Questions a small binder raises on a translational machinery protein

The surface covered by the binder has three neighbouring parts: a small, greasy helix face built from proline and alanine, a valine-rich stretch beside a phenylalanine, and an acidic end with a methionine next to it. It belongs to a translational machinery protein from Betaproteobacteria, and the binder is a 93-residue minibinder. The structures and the outcomes described here all come from computation, not from measurement at the bench.

Target sequence: MSHYHCVVWIDHREAHVIHFKPDDAEESIIHPKSKHKAHLHHKEGVIGPGKTPPDDKYNQEVADAIKDAGEILIVGPSTAKLELFKYLQKHAPAIAARVVSVETVDHPTDGQLLKFARRHFEADDRMRPQT

Starting design: DEEDERSEYLREALRIAAKQLIRLLRKGGIDPDLIEAFQNAAASLSPESLEIIEELEREVKRRRASPSASPEEKFLYKRMLFQINVFRSIYNQ

Computed backbone of the complex, before any changes:
């Protein structure tokens, strides 16, 4: 495991995963593998306003991407971050145990996302012993 | 066996969550007797660990609400409360 910290920015269209250490970072983007481009044309009348059923395959792909991280920060603009965290608690509890926070962050660039995550973990690291 | 693997995975997750919480609580100067009680109960994954978690949660919330708590302390208390919720959530599965 070459990177200990990880941040995930997630919405219903994509997830940005950055694994990082003090002087290095590696990023990837995960998209839902939806067979339903008609999902973009789907009427929301059957599903309540602002709700889309959780995409377990999407959430599992994100889980696979972050499974080796020591500490994980999950962020996003809306409900997808909560859906991912709930998925992890149920299906990947050892990963969920490594999540340090779930926070609201609106549409950052990857550079802004990395900077946010570095500040978050630097504040955390200053307040606990390092070995 | 899938049931055995899931059960062992859950036990591993609880050990990780407990370890993370204990580290935070010690760093935050939470009552060491209460931390030791949690550590002992969590080592065997005893139901007592949930009762102790309730007491830890009350104490951390009280400290977080204090006007004398620094921003750094409030950040740490927020982390503790998050980790308490993670432990409880995994335990109750």
């Amino acid at each position: 495991m070459s990177h200990y910290h990880c941040v995930v920015w997630i919405d219903h269209r994509e997830a940005h995963v950055i694994h990082f250490k003090p002087d290095d970072a590696e990023e990837s983007i995960i998209h839902p593998k939806s067979k339903h481009k008609a999902h973009l044309h789907h009427k929301e009348g059957v599903i309540g306003p602002g709700k889309t059923p959780p995409d377990d395959k999407y959430n599992q792909e994100v889980a696979d991407a972050i499974k080796d991280a020591g500490e994980i920060l999950i962020v996003g603009p809306s409900t997808a971050k909560l859906e991912l965290f709930k998925y992890l608690q149920k299906h990947a509890p050892a990963i969920a145990a490594r999540v340090v926070s779930v926070e609201t962050v609106d549409h950052p660039t990857d550079g802004q996302l990395l900077k946010f995550a570095r500040r978050h973990f630097e504040a955390d690291d200053r307040m606990r012993p390092q070995t | 066996d899938e049931e055995d693997e899931r059960s062992e995975y859950l036990r591993e997750a609880l050990r990780i969550a407990a370890k993370q919480l204990i580290r935070l609580l010690r760093k935050g100067g939470i009552d060491p007797d209460l931390i030791e009680a949690f550590q002992n109960a969590a080592a065997s994954l005893s139901p007592e660990s949930l009762e102790i978690i309730e007491e830890l949660e009350r104490e951390v919330k009280r400290r977080r609400a204090s006007p004398s708590a620094s921003p750094e302390e409030k950040f740490l208390y927020k982390r503790m409360l998050f980790q308490i919720n993670v432990f409880r959530s995994i335990y109750n599965q």

How does the starting design sit on this surface? Its first and fourth helices do nearly all the work. On helix 1, the binder's L10, A13 and I16 lie along the target's P93, A94, A97 and R98, while K27 reaches the acidic end at D124. On helix 4, F82 rests among the target's F85, V99, V100, S101 and V102, F75 sits by H120, A123, D124 and M127, R79 forms a salt bridge with D124, and I90 meets P93 and A97. This is the first working design.

What happens when helix 4 of the binder takes V86T+I90F? The variant is predicted to bind more weakly, so the working design stays. T86 grazes the target's F85, A96 and A97 just as V86 did. F90 keeps P93 and A97 and adds Q89 and A96, but the binder's Y9 and A13 lose their hold on A94. The larger ring may cost helix 1 some of its fit.

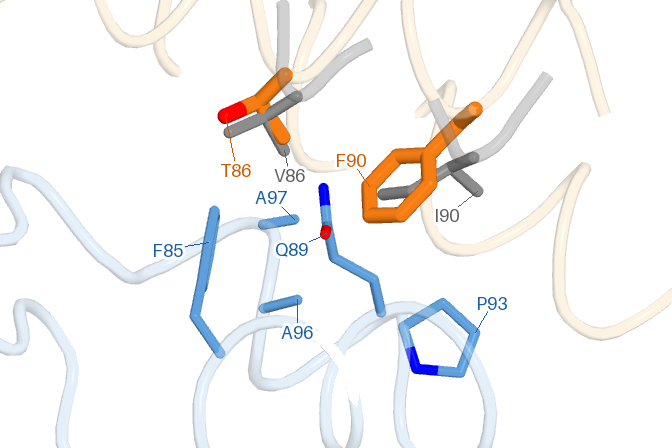
Close-up of I90F and V86T beside the target's F85, Q89, P93, A96 and A97, with the old side chains gray, the new ones orange and the target's residues blue. Throughout, dashed lines are the polar contacts of just the one model drawn; the text goes by what most predictions agree on, which may be fewer bonds.

What does K27N+Q83M do, with one replacement near the end of helix 1 and the other on helix 4? Predicted binding is weaker, and the working design is unchanged. K27 had a hydrogen bond to the backbone of the target's D124 and contacts with M127 and P129; N27 keeps only P129. M83 grazes A97 and V99 as Q83 did. Asparagine is shorter and uncharged, which probably suits this acidic end less well.

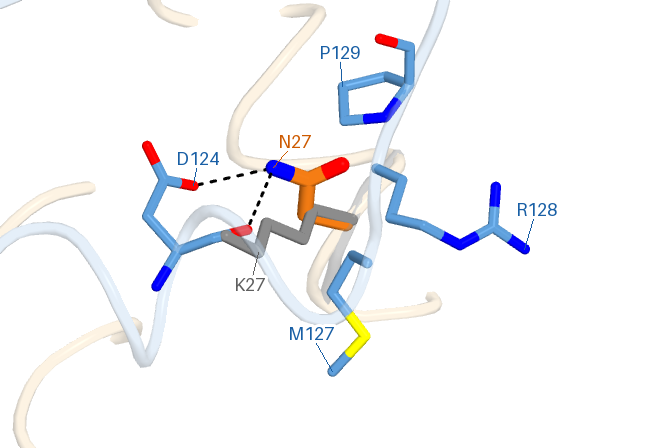
Close-up of K27N near the target's D124, M127, R128 and P129, with the old binder laid onto the new pose.

And L10I+R79W, one replacement on each of the two contacting helices? This is a poorer predicted binder and is not carried forward. I10 loses L10's contact with the target's P93. W79 spreads over F85, V99, V100, S101 and V102, but the salt bridge from R79 to D124 is gone. The whole pose shifts, and the binder's Y9 lets go of the target. A likely factor is that tryptophan has no charge to offer D124.

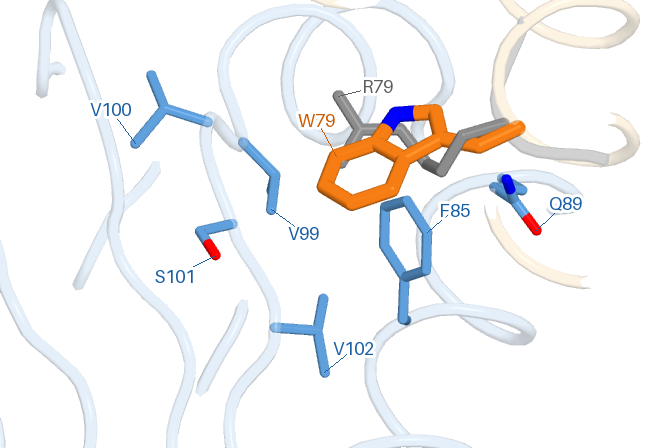
Close-up of R79W beside the target's F85, Q89, V99, V100, S101 and V102, with the old binder laid onto the new pose.

How does the working design respond to L10F+F82M, again split between helices 1 and 4? The pair is expected to hurt binding, so it is dropped. F10 still rests on the target's P93. M82 holds F85, V99, V100 and S101 but loses V102, while the binder's V86 picks up F85. Methionine lacks the aromatic ring of phenylalanine, which may matter in this pocket, though the two replacements cannot be separated.

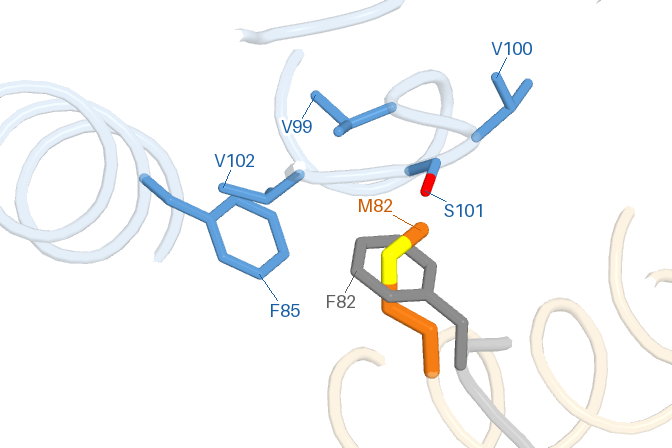
Close-up of F82M among the target's F85, V99, V100, S101 and V102.

What if position 82 becomes valine, in K78Y+F82V? The variant is predicted to bind far more weakly, and the working design stands. The modelling no longer settles on a trustworthy way for the binder to dock, so the new contacts cannot be read. Before the change, K78 had no lasting contact, while F82 touched the target's F85, V99, V100, S101 and V102. Valine is much smaller, and probably fills that space poorly.

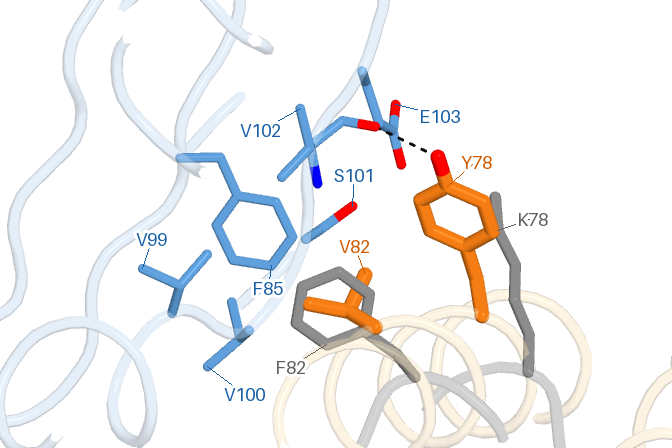
Close-up of F82V and K78Y near the target's F85, V99, V100, S101, V102 and E103.

What of A13Y+E72M, the first in the middle of helix 1 and the second on helix 4? Predicted binding is much weaker, and nothing is carried forward. Here too the model gives no dependable docking. In the working design A13 lies against the target's P93 and A94, and E72 against M127. Tyrosine is far bulkier than alanine, so crowding at position 13 is a plausible cause, but E72M may share the blame.

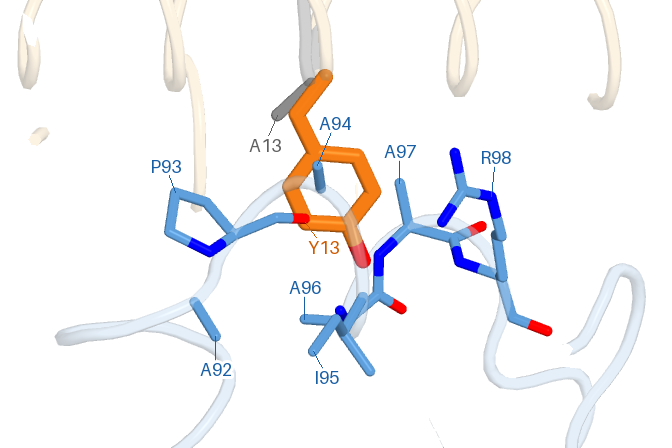
Close-up of A13Y near the target's A92, P93, A94, I95, A96, A97 and R98, with the variant laid onto the earlier design's pose.

What does a smaller step at position 13 bring, in A13V+F75Y? It is a far poorer predicted binder, and the working design remains. V13 keeps both of A13's contacts, P93 and A94. Y75 gains hydrogen bonds to the target's E103 and H120 but gives up A123, D124 and M127, and the binder's L10 comes away from P93. The added polar hydroxyl may draw the ring out of its greasy contacts.

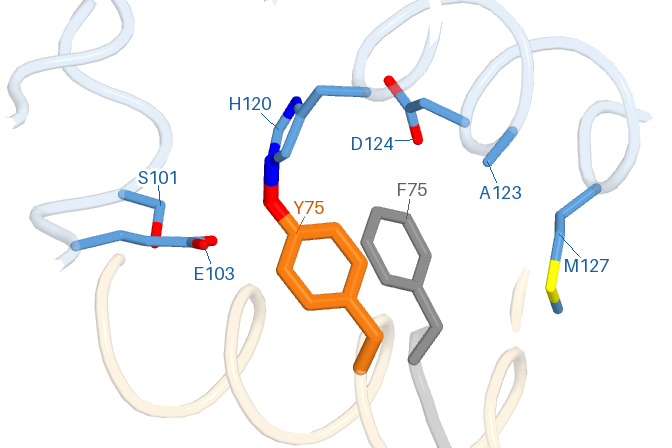
Close-up of F75Y near the target's S101, E103, H120, A123, D124 and M127.

What if position 27 turns acidic and the last residue turns aromatic, in K27D+Q93W? The variant is predicted to bind more weakly and is set aside. D27 still touches the target's M127 but loses P129 and the hydrogen bond to the backbone of D124. W93 loses the hydrogen bond that Q93 made to the backbone of Q89. A negative charge beside an acidic stretch is probably unwelcome.

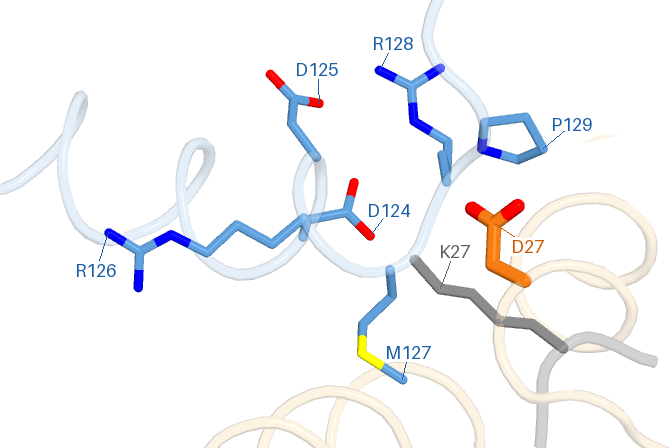
Close-up of K27D near the target's D124, D125, R126, M127, R128 and P129.

What does Q20Y+L76A do, on helix 1 and helix 4? Predicted binding is weaker, and the working design is kept. Y20 does gain contacts, with a hydrogen bond to the target's E71 and packing on E71 and V100. A76 still meets M127, but the binder's F75 no longer does, and K27 loses its hydrogen bond to the backbone of D124. Alanine's small size may weaken the grip around M127, although the pair hides each replacement's share.

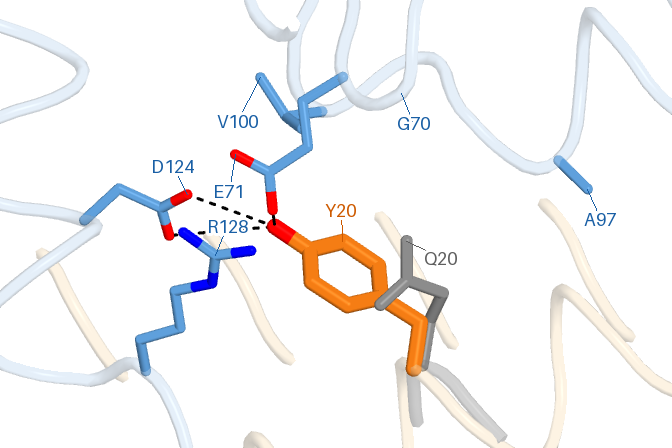
Close-up of Q20Y near the target's G70, E71, A97, V100, D124 and R128.

What if two arginines enter helix 1, as Q20R+K27R? The variant is predicted to bind more tightly and becomes the new working design. Q20 only grazed the target; R20 forms a salt bridge with E71, touches R98 and hydrogen-bonds to the backbone of A97. R27 keeps K27's hydrogen bond to the backbone of D124 and adds a salt bridge with that residue. Positive charge facing acidic residues is the likely reason, with the credit shared.

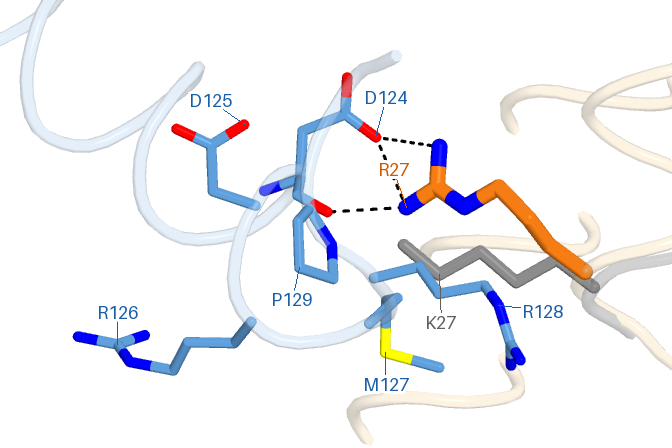
Close-up of K27R near the target's D124, D125, R126, M127, R128 and P129.

What follows from Y9E+S46D, one replacement early in helix 1 and one in a loop? It is a better predicted binder, and both replacements join the working design. By this stage Y9 has no lasting contact; E9 rests on the target's P93. Position 46 does not touch the target before or after. One modest new contact hardly accounts for the gain, so its cause stays open.

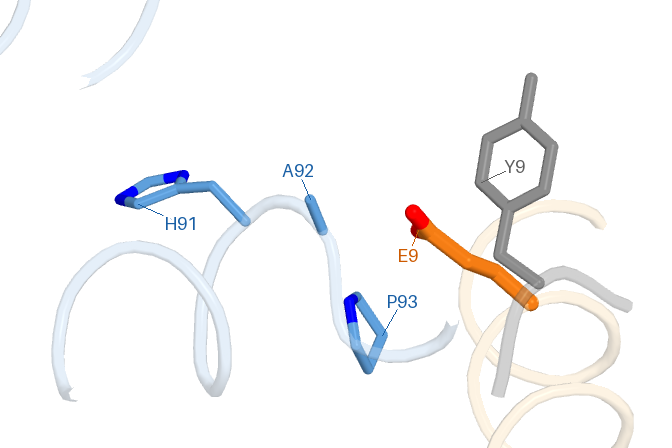
Close-up of Y9E near the target's H91, A92 and P93.

Does E8R+K19R, two more arginines on helix 1, change anything? Predicted binding is about the same, and the working design is left as it is. Neither position has a lasting contact with the target, before or after. The binder's R79 does lose a salt bridge with the target's E71, with no clear cost. Charge placed out of the target's reach probably has little to act on.

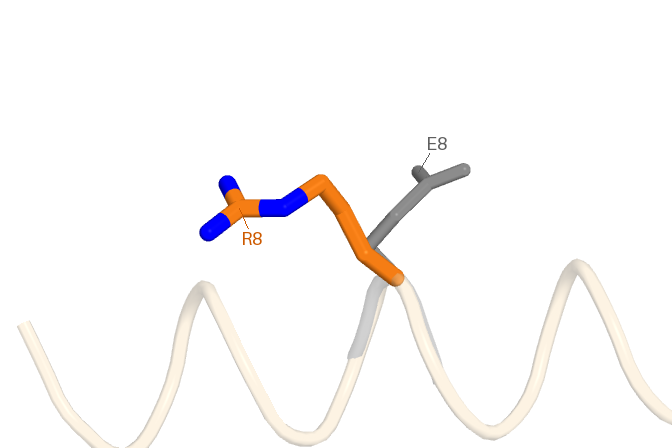
Close-up of E8R, where no target residue is close enough to be drawn.

How does F75L+Q93H fare, on helix 4 and at the binder's very end? The variant is predicted to bind far more weakly, so the working design holds. L75 still meets the target's H120 and A123 but not D124, and H93 loses the hydrogen bond to the backbone of Q89. The binder's R79 gains F121. Leucine has no aromatic ring, which may be part of the loss; the change at 93 may be another.

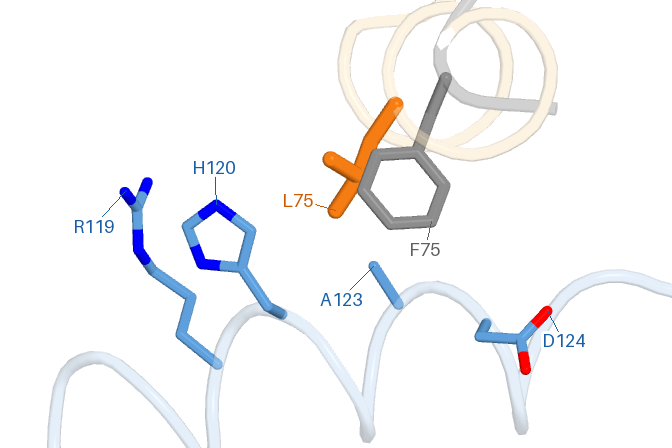
Close-up of F75L near the target's R119, H120, A123 and D124.

What if position 13 shrinks to glycine while position 76 becomes histidine, in A13G+L76H? Predicted binding is stronger, and this becomes the working design. The contacts do not explain it. G13 only grazes the target's P93, A94 and A97, and H76 touches M127 as L76 did. The binder's R79 loses its salt bridge with E71, and S89 its hydrogen bond to Q89. Q93 trades its hydrogen bond for packing on Q89 and K90.

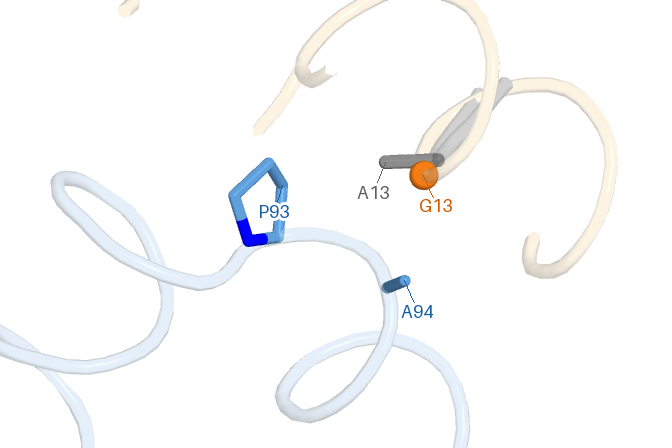
Close-up of A13G near the target's P93 and A94.

What does E9F+L10Q do, swapping a polar residue for a greasy one and the reverse next door? The variant is predicted to bind about as well as before, and the working design stays. F9 settles on the target's P93, which E9 only grazed, while Q10 now grazes the P93 that L10 rested on. A greasy contact gained and one lost may roughly cancel.

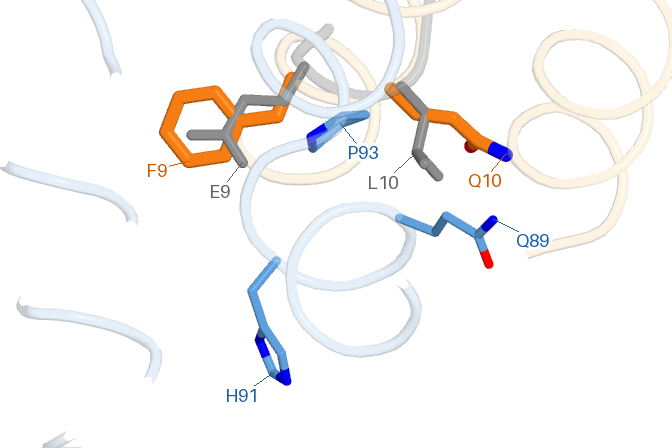
Close-up of E9F and L10Q near the target's Q89, H91 and P93.

What happens with G13H+M80E, on helices 1 and 4? The pair is expected to hurt binding badly and is not kept. The model finds no docking it can stand behind. G13 had grazed the target's P93, A94 and A97, and M80 had no lasting contact. Histidine's bulk at position 13 is a plausible cause, but M80E cannot be ruled out.

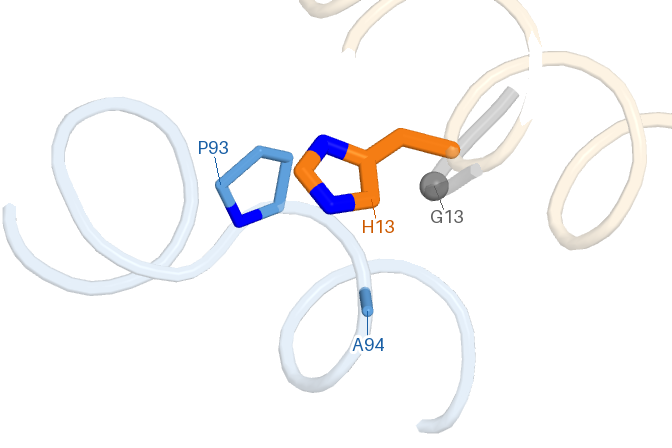
Close-up of G13H near the target's P93 and A94.

And G13P+R20W, both on helix 1? This is a much poorer predicted binder, and the working design is unchanged. P13 rests on the target's P93 and A94. W20 still touches E71 but loses the salt bridge with it, the contact with R98 and the hydrogen bond to the backbone of A97. Losing arginine's charge beside E71 probably hurts, and proline, which tends to disturb helices, may add to it.

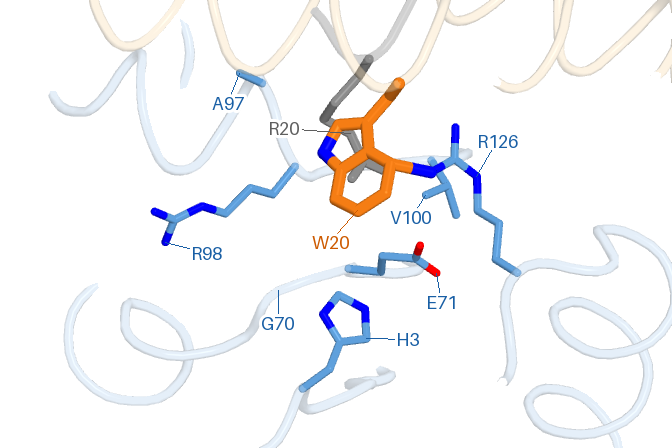
Close-up of R20W near the target's H3, G70, E71, A97, R98, V100 and R126.

What does R6G+I90E bring, near the start of helix 1 and late in helix 4? Predicted binding is far weaker, and the working design stands. Once more the model offers no reliable docking. R6 had only grazed the target's K90, whereas I90 lay against P93 and A97. A charged glutamate is probably a poor match for that greasy spot, though R6G came with it.

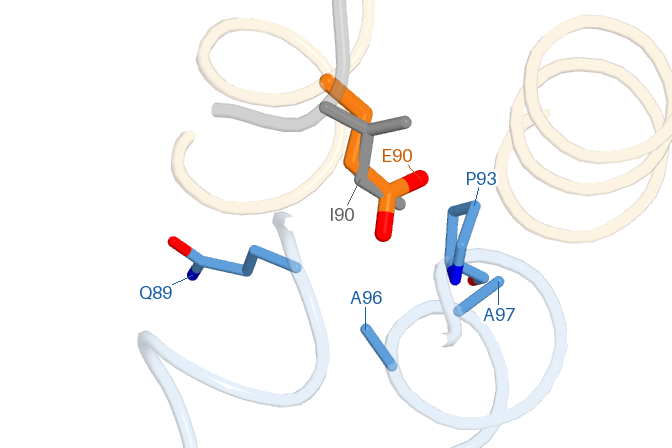
Close-up of I90E near the target's Q89, P93, A96 and A97, with the variant laid onto the earlier design's pose.

Which design comes out best overall? It is the working design that carries Y9E, A13G, Q20R, K27R, S46D and L76H, and it is predicted to bind far more tightly than the starting design. In its modelled complex, R20 holds the target's E71, R27 hydrogen-bonds to the backbone of D125, R79 keeps its salt bridge with D124, and F82 keeps its place among F85, V99, V100, S101 and V102.

Final design: DEEDERSEELREGLRIAAKRLIRLLRRGGIDPDLIEAFQNAAASLDPESLEIIEELEREVKRRRASPSASPEEKFHYKRMLFQINVFRSIYNQ

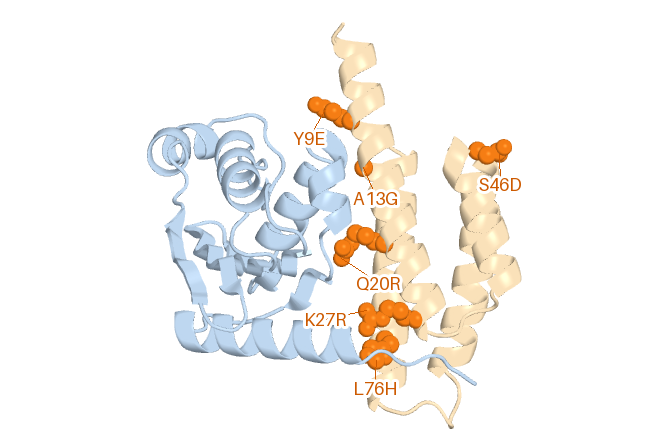
The whole final complex, with the target pale blue, the binder pale orange and the side chains that differ from the start shown as orange spheres.

So what does this target want from a binder? The predictions favor an aromatic, greasy side chain at binder position 82, facing the target's F85 and V99 to V102; both methionine and valine there came with weaker predicted binding. They also favor phenylalanine at 75, near H120 and A123, over tyrosine or leucine, and a mid-sized greasy residue such as isoleucine at 90, against P93 and A97, over phenylalanine or glutamate.

Where the target is acidic, the predictions favor positive charge: arginine at 20 for E71, arginine at 27 for D124 and D125, and arginine at 79 for D124. Asparagine or aspartate at 27, and uncharged aromatics at 20 or 79, all appeared in variants with weaker predicted binding.

Position 13, close to P93 and A94, appears to want something very small, since valine, tyrosine, histidine and proline all appeared in much weaker predicted binders. Positions 9 and 10 look more forgiving, and added charge at 8 and 19, out of the target's reach, changes little. What to avoid, then, is bulk at 13, negative charge at the acidic end and charge on the greasy patch. Because every variant joined two replacements, each of these lessons is a leaning, not a proof.